# A helical minibinder against a HepT-like domain protein

The starting design was a 63-residue minibinder that laid two helices across a mostly helical patch of its target, a HepT-like domain-containing protein from Desulfuromonadia. All structures and outcomes here come from prediction, and no affinity was measured.

Target sequence: MTAKNIDPTERILSELVELSVLVARVEQGWTKASKSQDDFFLDSVALNLHGFYSGFERIFERISSLIDENIPEGANWHQELLNKMTLEIPGKRPAVISEDLKKNFEMYRGFRHVVRNVYTYHMKPEKIEPLVKKLPSVFTTAEKEIQAFVDFMKNRADETG

Starting binder: MSDAFQEEAFELAYEALENGELDAARRLYRLLRAQAPDSPVFRRNRERYEREYAAVRERQRRQ

The predicted pose of the binder on its target:
């Protein structure tokens, strides 16, 4: 193996792989939760739904750091980060995601706040089900849009290198 | 489960312990142990978590 610096896009693509595994784990856990009275499977679903948005947020933080050369700070940084991913930054990058994808991510970002505040695990399945049902399509859309942005990043690196 | 996700989940468990929420902490720890018991993140955190859990439980028993 030759020594070389890790390609920044490899970190983003690696996170997408981890997120695909996470999506599968949510689907399996949801199926088992419907057949079991053990809190474990529903707890697993809730934790992984929390992790779903956190994973994309890490991708957005990396893009913001590497290209925008700015990371939002302060009390509203989570919302500011997601919001700016739908905006073109002239001279630096196109939009990272569509407005439709951002709308779907807001649902998962909102769930993250609820999970953080109520880790008593008394959640009812009907509160979680809409997020589980949309998860595969949201991930498929996100994967496509972020892979397209990775192509932009690779072209940008080629022009500067 | 990525290392970053595991670390975030452990931070949630420690936050639950700080708030005296033993059941929430235990349920989070159960998930972490089940999903990634051999990971470096889990091994680094196991002793700290178990120590802090026991300390909170002892404080609550005295009350």

On binder helix 1, F5 nestled among target L22, L47, N48 and G51, while E8 made polar contacts with target S54 and R58. On helix 2, L31 covered target F40, D43, S44 and L47, with A24 and L28 against target Y119. Binder R27 and R30 reached the target's acidic D38, D39 and D43. Edits always refer to binder residues, and each design was built from and compared with the best design so far.

## The acidic patch and the middle of the interface

R30S shortened a helix 2 arginine that formed a salt bridge with target D38 and lay against F40. The design came out behind in the prediction. Serine only grazed F40, and a new salt bridge from binder E15 to target R116 apparently did not make up for losing the arginine's charge and reach.

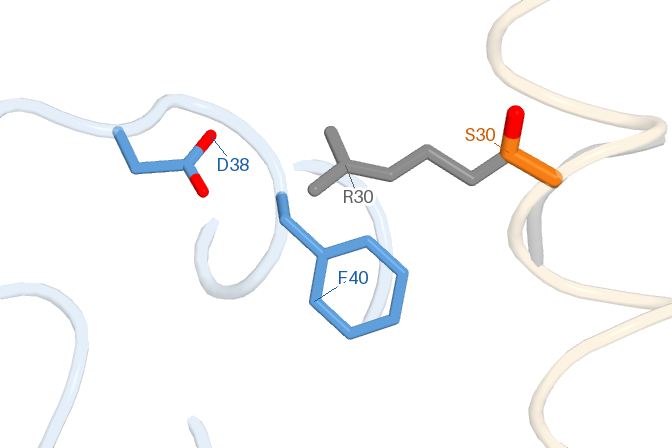
R30S beside target D38 and F40, with the old side chain in gray, the new one in orange and target residues in blue. In every panel, a dashed line is a polar contact in that particular model; some don't hold up in repeat predictions, and the text doesn't count them.

E8I replaced the helix 1 glutamate that hydrogen-bonded to target S54 and paired with R58. This one came out far behind, with no reliable placement of the binder. Isoleucine can make neither interaction, which probably left those polar target groups poorly satisfied.

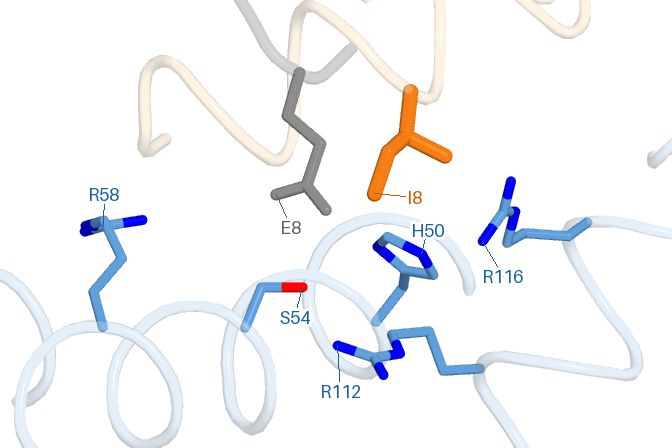
E8I with target H50, S54, R58, R112 and R116.

L28K/L31M changed two helix 2 leucines, L28 against target Y119 and L31 over F40, D43, S44 and L47. The prediction put the pair far behind, and the binding mode became uncertain. Burying a lysine can be costly, and methionine is more flexible than leucine, but their effects could not be separated.

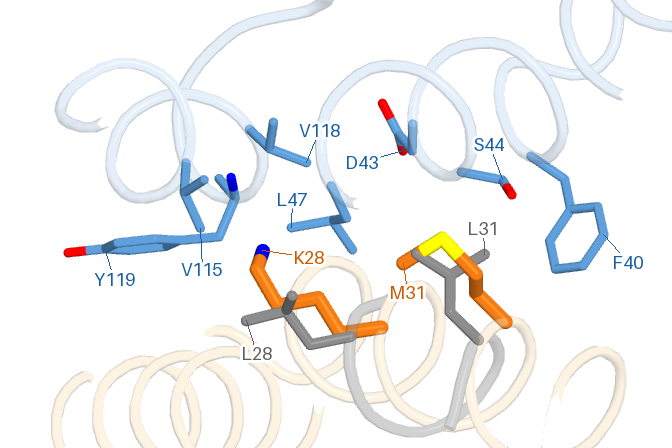
L28K/L31M with target F40, D43, S44, L47, V115, V118 and Y119.

A9L enlarged a helix 1 alanine that rested on target L47. It came out far behind and gave no trustworthy complex. The likely problem was space, since leucine needs much more room than a methyl group.

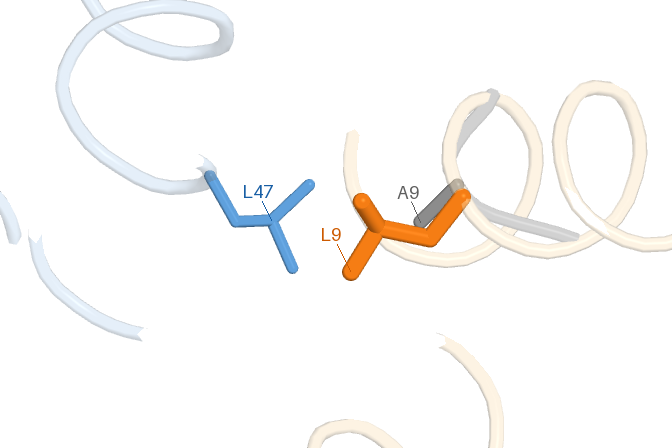
A9L near target L47, with the variant laid onto the earlier design's pose.

F5Y/E8V added a hydroxyl to the ring among target L22, L47, N48 and G51, and removed the carboxylate serving S54 and R58. In the prediction, this design fell far behind. Y5 kept L47 and N48 but lost L22 and G51, while V8 only brushed H50 and S54. New links from binder E15 to target R116 and from binder R27 to the target V118 backbone did not rescue it. Given E8I, losing the glutamate might have been enough, so the tyrosine's share was unclear.

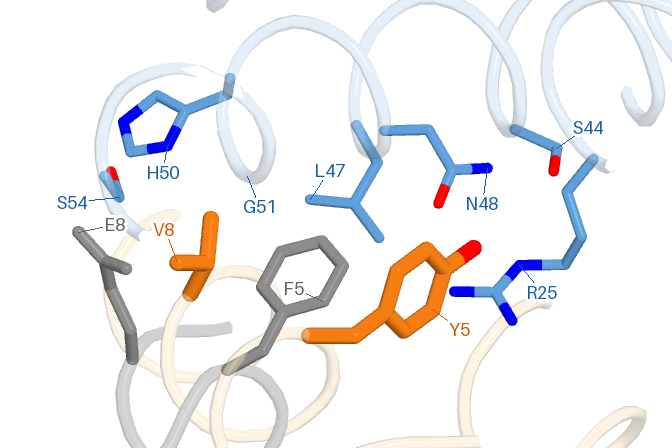
F5Y/E8V with target R25, S44, L47, N48, H50, G51 and S54.

L12I moved the branch point of a helix 1 side chain lying against target H50. The result came out behind. Isoleucine still met H50 and also reached R116, so the contacts did not explain the setback. Its weaker preference for helices may have contributed.

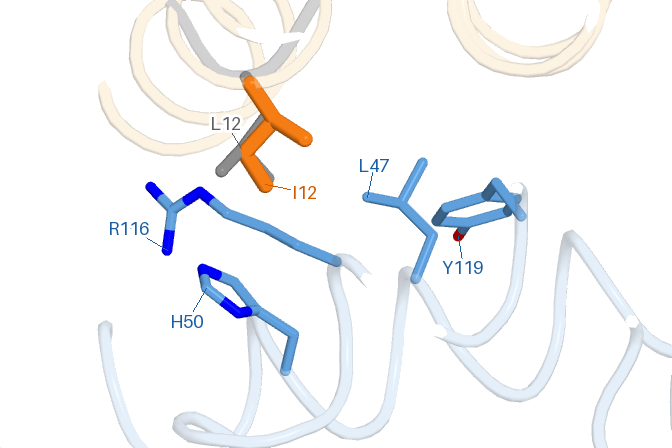
L12I with target L47, H50, R116 and Y119.

## Around the target's arginines

Q35E put a charge on a helix 2 glutamine that only skimmed target R25, S44 and N48. The design came out ahead in the prediction. E35 formed a salt bridge with R25, and binder E15 gained one with target R116. Glutamate is nearly the same shape as glutamine, so it probably added attraction without disturbing the fit. Q35E was carried forward as the best design so far.

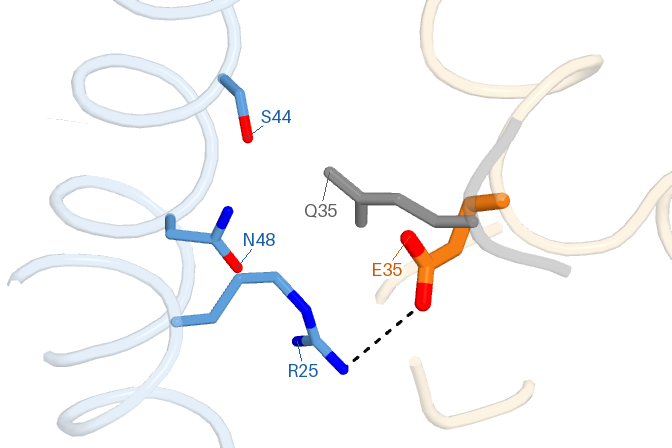
Q35E with target R25, S44 and N48.

E8L put leucine in place of the glutamate bound to target S54 and R58. It came out far behind, and the binder could not be placed with confidence. Leucine suits helices well, so this suggested that the missing polar interactions mattered more than the shape of the replacement.

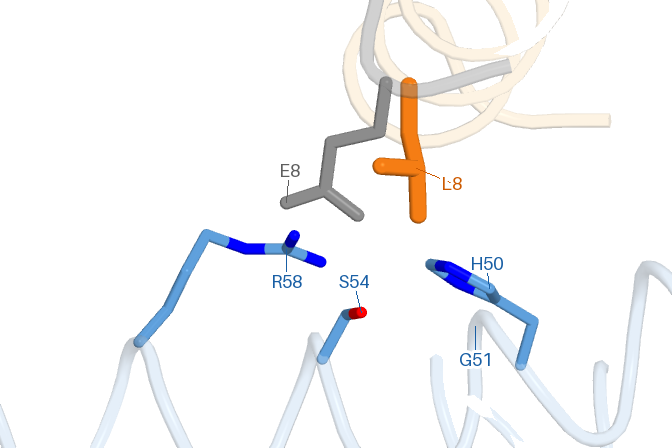
E8L with target H50, G51, S54 and R58.

A16P altered a helix 1 alanine in faint contact with target R116. The prediction placed it behind. Proline made no lasting target contact, although binder R27 gained a hydrogen bond to the target V118 backbone and binder E35 settled against target R25. Proline lacks a backbone NH and may have distorted the helix.

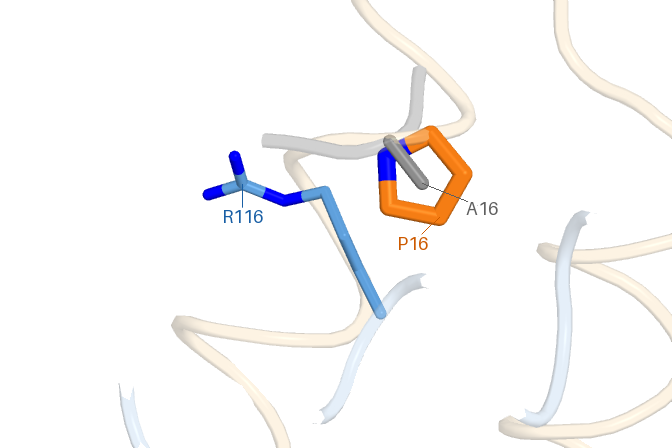
A16P near target R116.

E21D took one methylene from a glutamate in the loop between helices 1 and 2, which was then paired with target R116. This design came out far behind. D21 lost the salt bridge and only grazed target Y119 and T120, while binder L28 lost contact with Y119. The charge was unchanged, so reach seemed to matter.

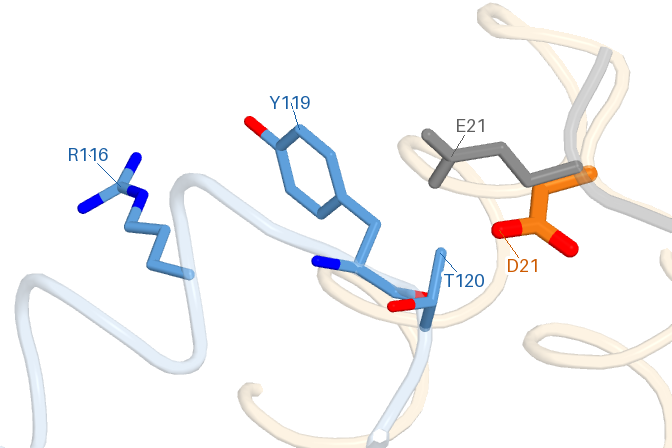
E21D with target R116, Y119 and T120.

## Helix 2 and the connecting loop

L31S swapped the leucine covering target F40, D43, S44 and L47 for a small polar residue. It landed far behind in the prediction, without a dependable docked structure. Serine probably left a gap in the hydrophobic center of the interface.

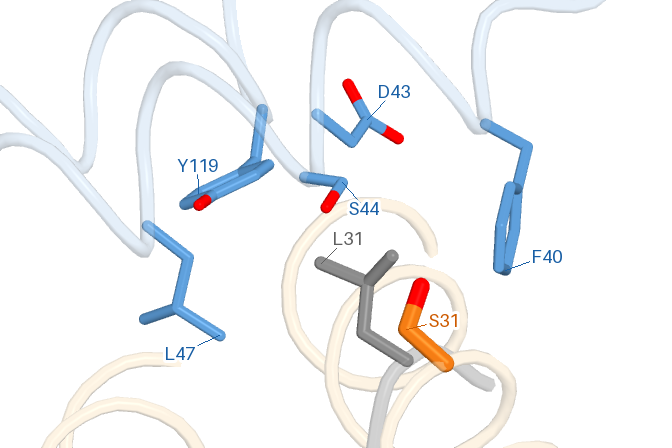
L31S with target F40, D43, S44, L47 and Y119, with the variant laid onto the earlier design's pose.

R27T replaced a helix 2 arginine that formed salt bridges with target D39 and D43 and hydrogen bonds to H122 and the Y119 backbone. It came out far behind. Threonine merely rested against D43, and binder L28 shifted from target Y119 to L47. Binder E8 gained a hydrogen bond to target H50 and binder E35 leaned on target R25, but these evidently could not replace the arginine's network.

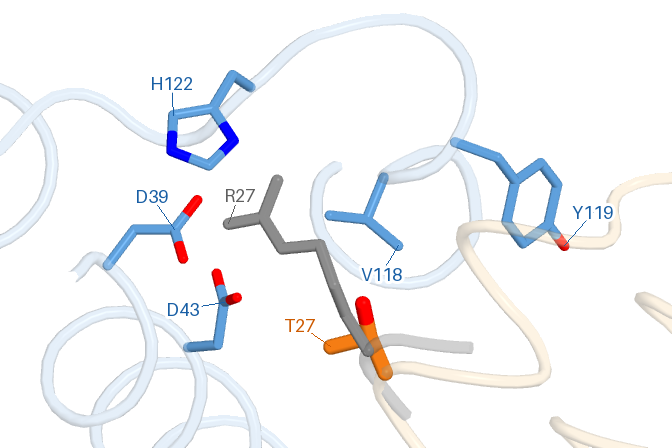
R27T with target D39, D43, V118, Y119 and H122.

E21N made the loop residue paired with target R116 both shorter and neutral. The design came out behind. Asparagine only brushed target V118, while binder L28 picked up target L47. Both replacements at position 21 lost the salt bridge, a likely shared cost, though why aspartate fared worse was uncertain.

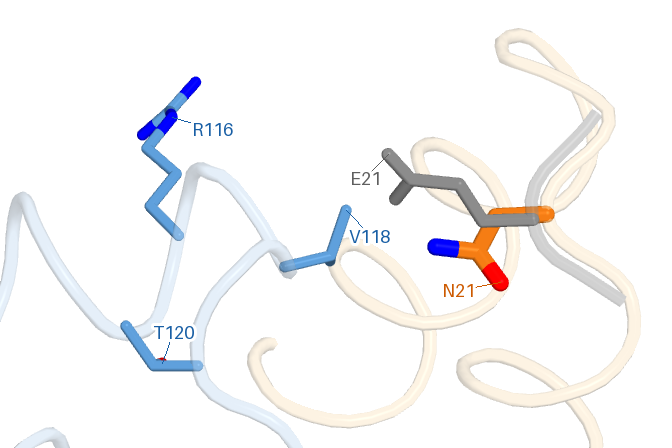
E21N with target R116, V118 and T120.

A16D placed an acid on helix 1 where alanine had just grazed target R116. In the prediction it came out far behind. Aspartate formed no salt bridge and stayed in marginal contact, while binder A9 lost target L47. Like proline, aspartate is a poorer helix former than alanine, so both may have unsettled helix 1.

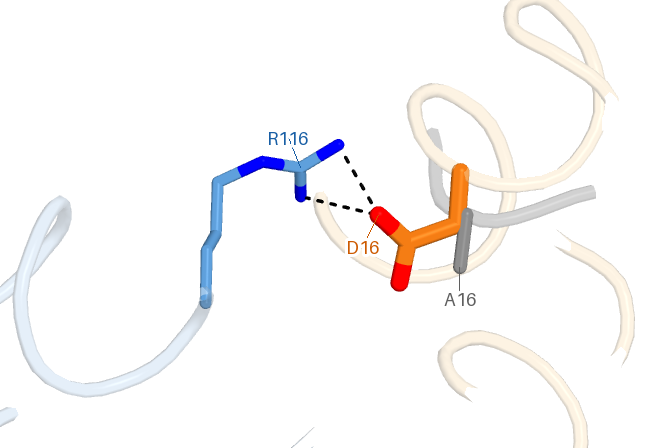
A16D near target R116.

A24V/R26A enlarged the helix 2 alanine against target Y119 and trimmed an arginine that had no persistent target contact. The pair came out ahead. V24 stayed on Y119, and A26 remained clear of the target. Binder L28 now also reached target L47 and V115, and binder E8 added a hydrogen bond to target H50, while the salt bridge from binder E15 to target R116 disappeared. A snugger fit around Y119 was a plausible cause, but neither edit was tried alone. Both were kept, alongside Q35E, in the best design so far.

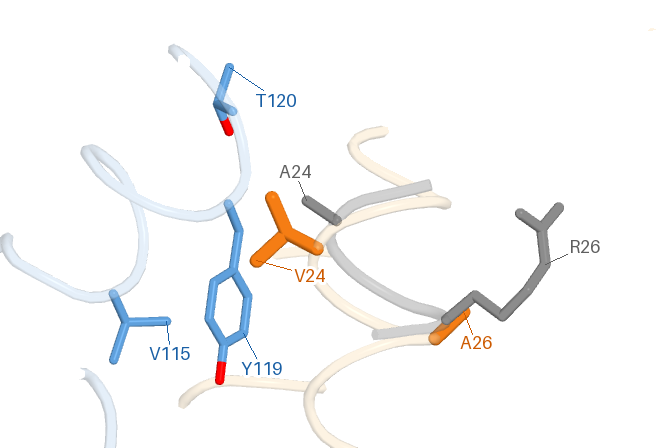
A24V/R26A with target V115, Y119 and T120.

## The charged flanks

R30L offered a hydrophobic side chain where arginine paired with target D38 and lay along F40. The prediction left it far behind. Leucine hardly met F40 and could not pair with D38. As with serine, the position seemed to need arginine's length and charge.

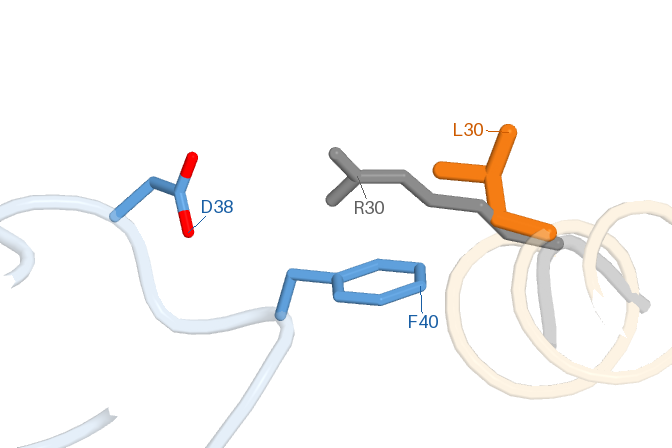
R30L with target D38 and F40.

E8N/R30W replaced the glutamate engaging target H50, S54 and R58 together with the arginine engaging D38 and F40. This design came out far behind, and its position on the target was unresolved. Neutral residues could maintain neither salt bridge, a likely cause, though the blame could not be divided between the edits.

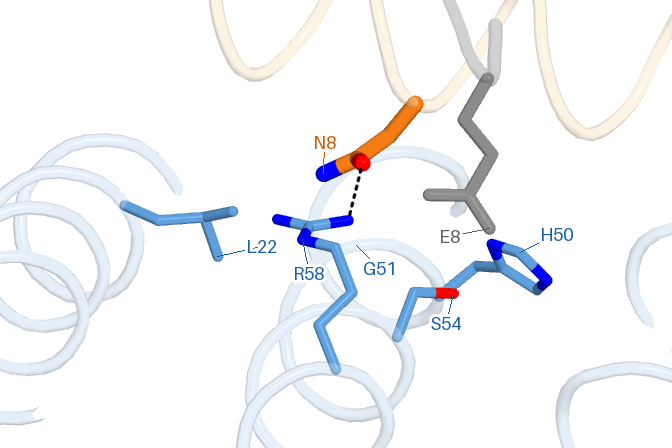
E8N with target L22, H50, G51, S54 and R58.

## What the target wants

The best design overall carried A24V/R26A/Q35E. It came out far ahead of the start in the prediction, with a confidently modelled interface.

Final binder: MSDAFQEEAFELAYEALENGELDVAARLYRLLRAEAPDSPVFRRNRERYEREYAAVRERQRRQ

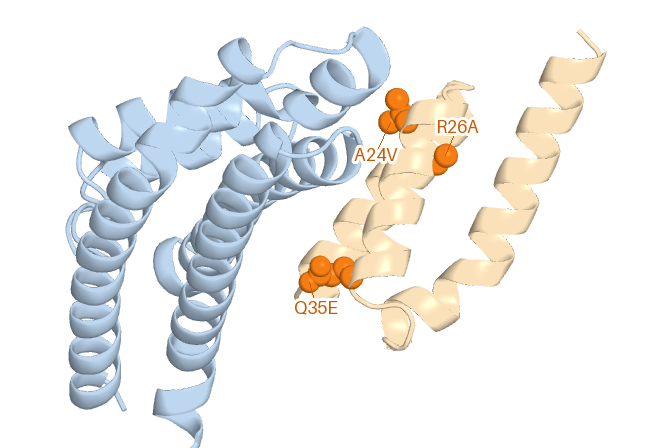
The final complex, with the target in pale blue, the binder in pale orange and side chains that differ from the start as orange spheres.

The predictions favored a closely fitted hydrophobic center on the binder: F5, a small A9 and L31 around target L47, L12 against target H50, and V24 and L28 against target Y119. The evidence for F5, V24 and L28 came only from contacts and combined edits.

Around that center, they favored long side chains of complementary charge. Binder E8, E21 and E35 met target R58, R116 and R25, respectively, while binder R27 met target D39 and D43, and binder R30 met target D38.

The predictions argued against shortening or neutralizing the established salt-bridge partners, adding bulk at binder position 9, putting isoleucine at 12 or serine at 31, and placing proline or aspartate at 16. Extra contacts at the edges did not make up for losing a central interaction.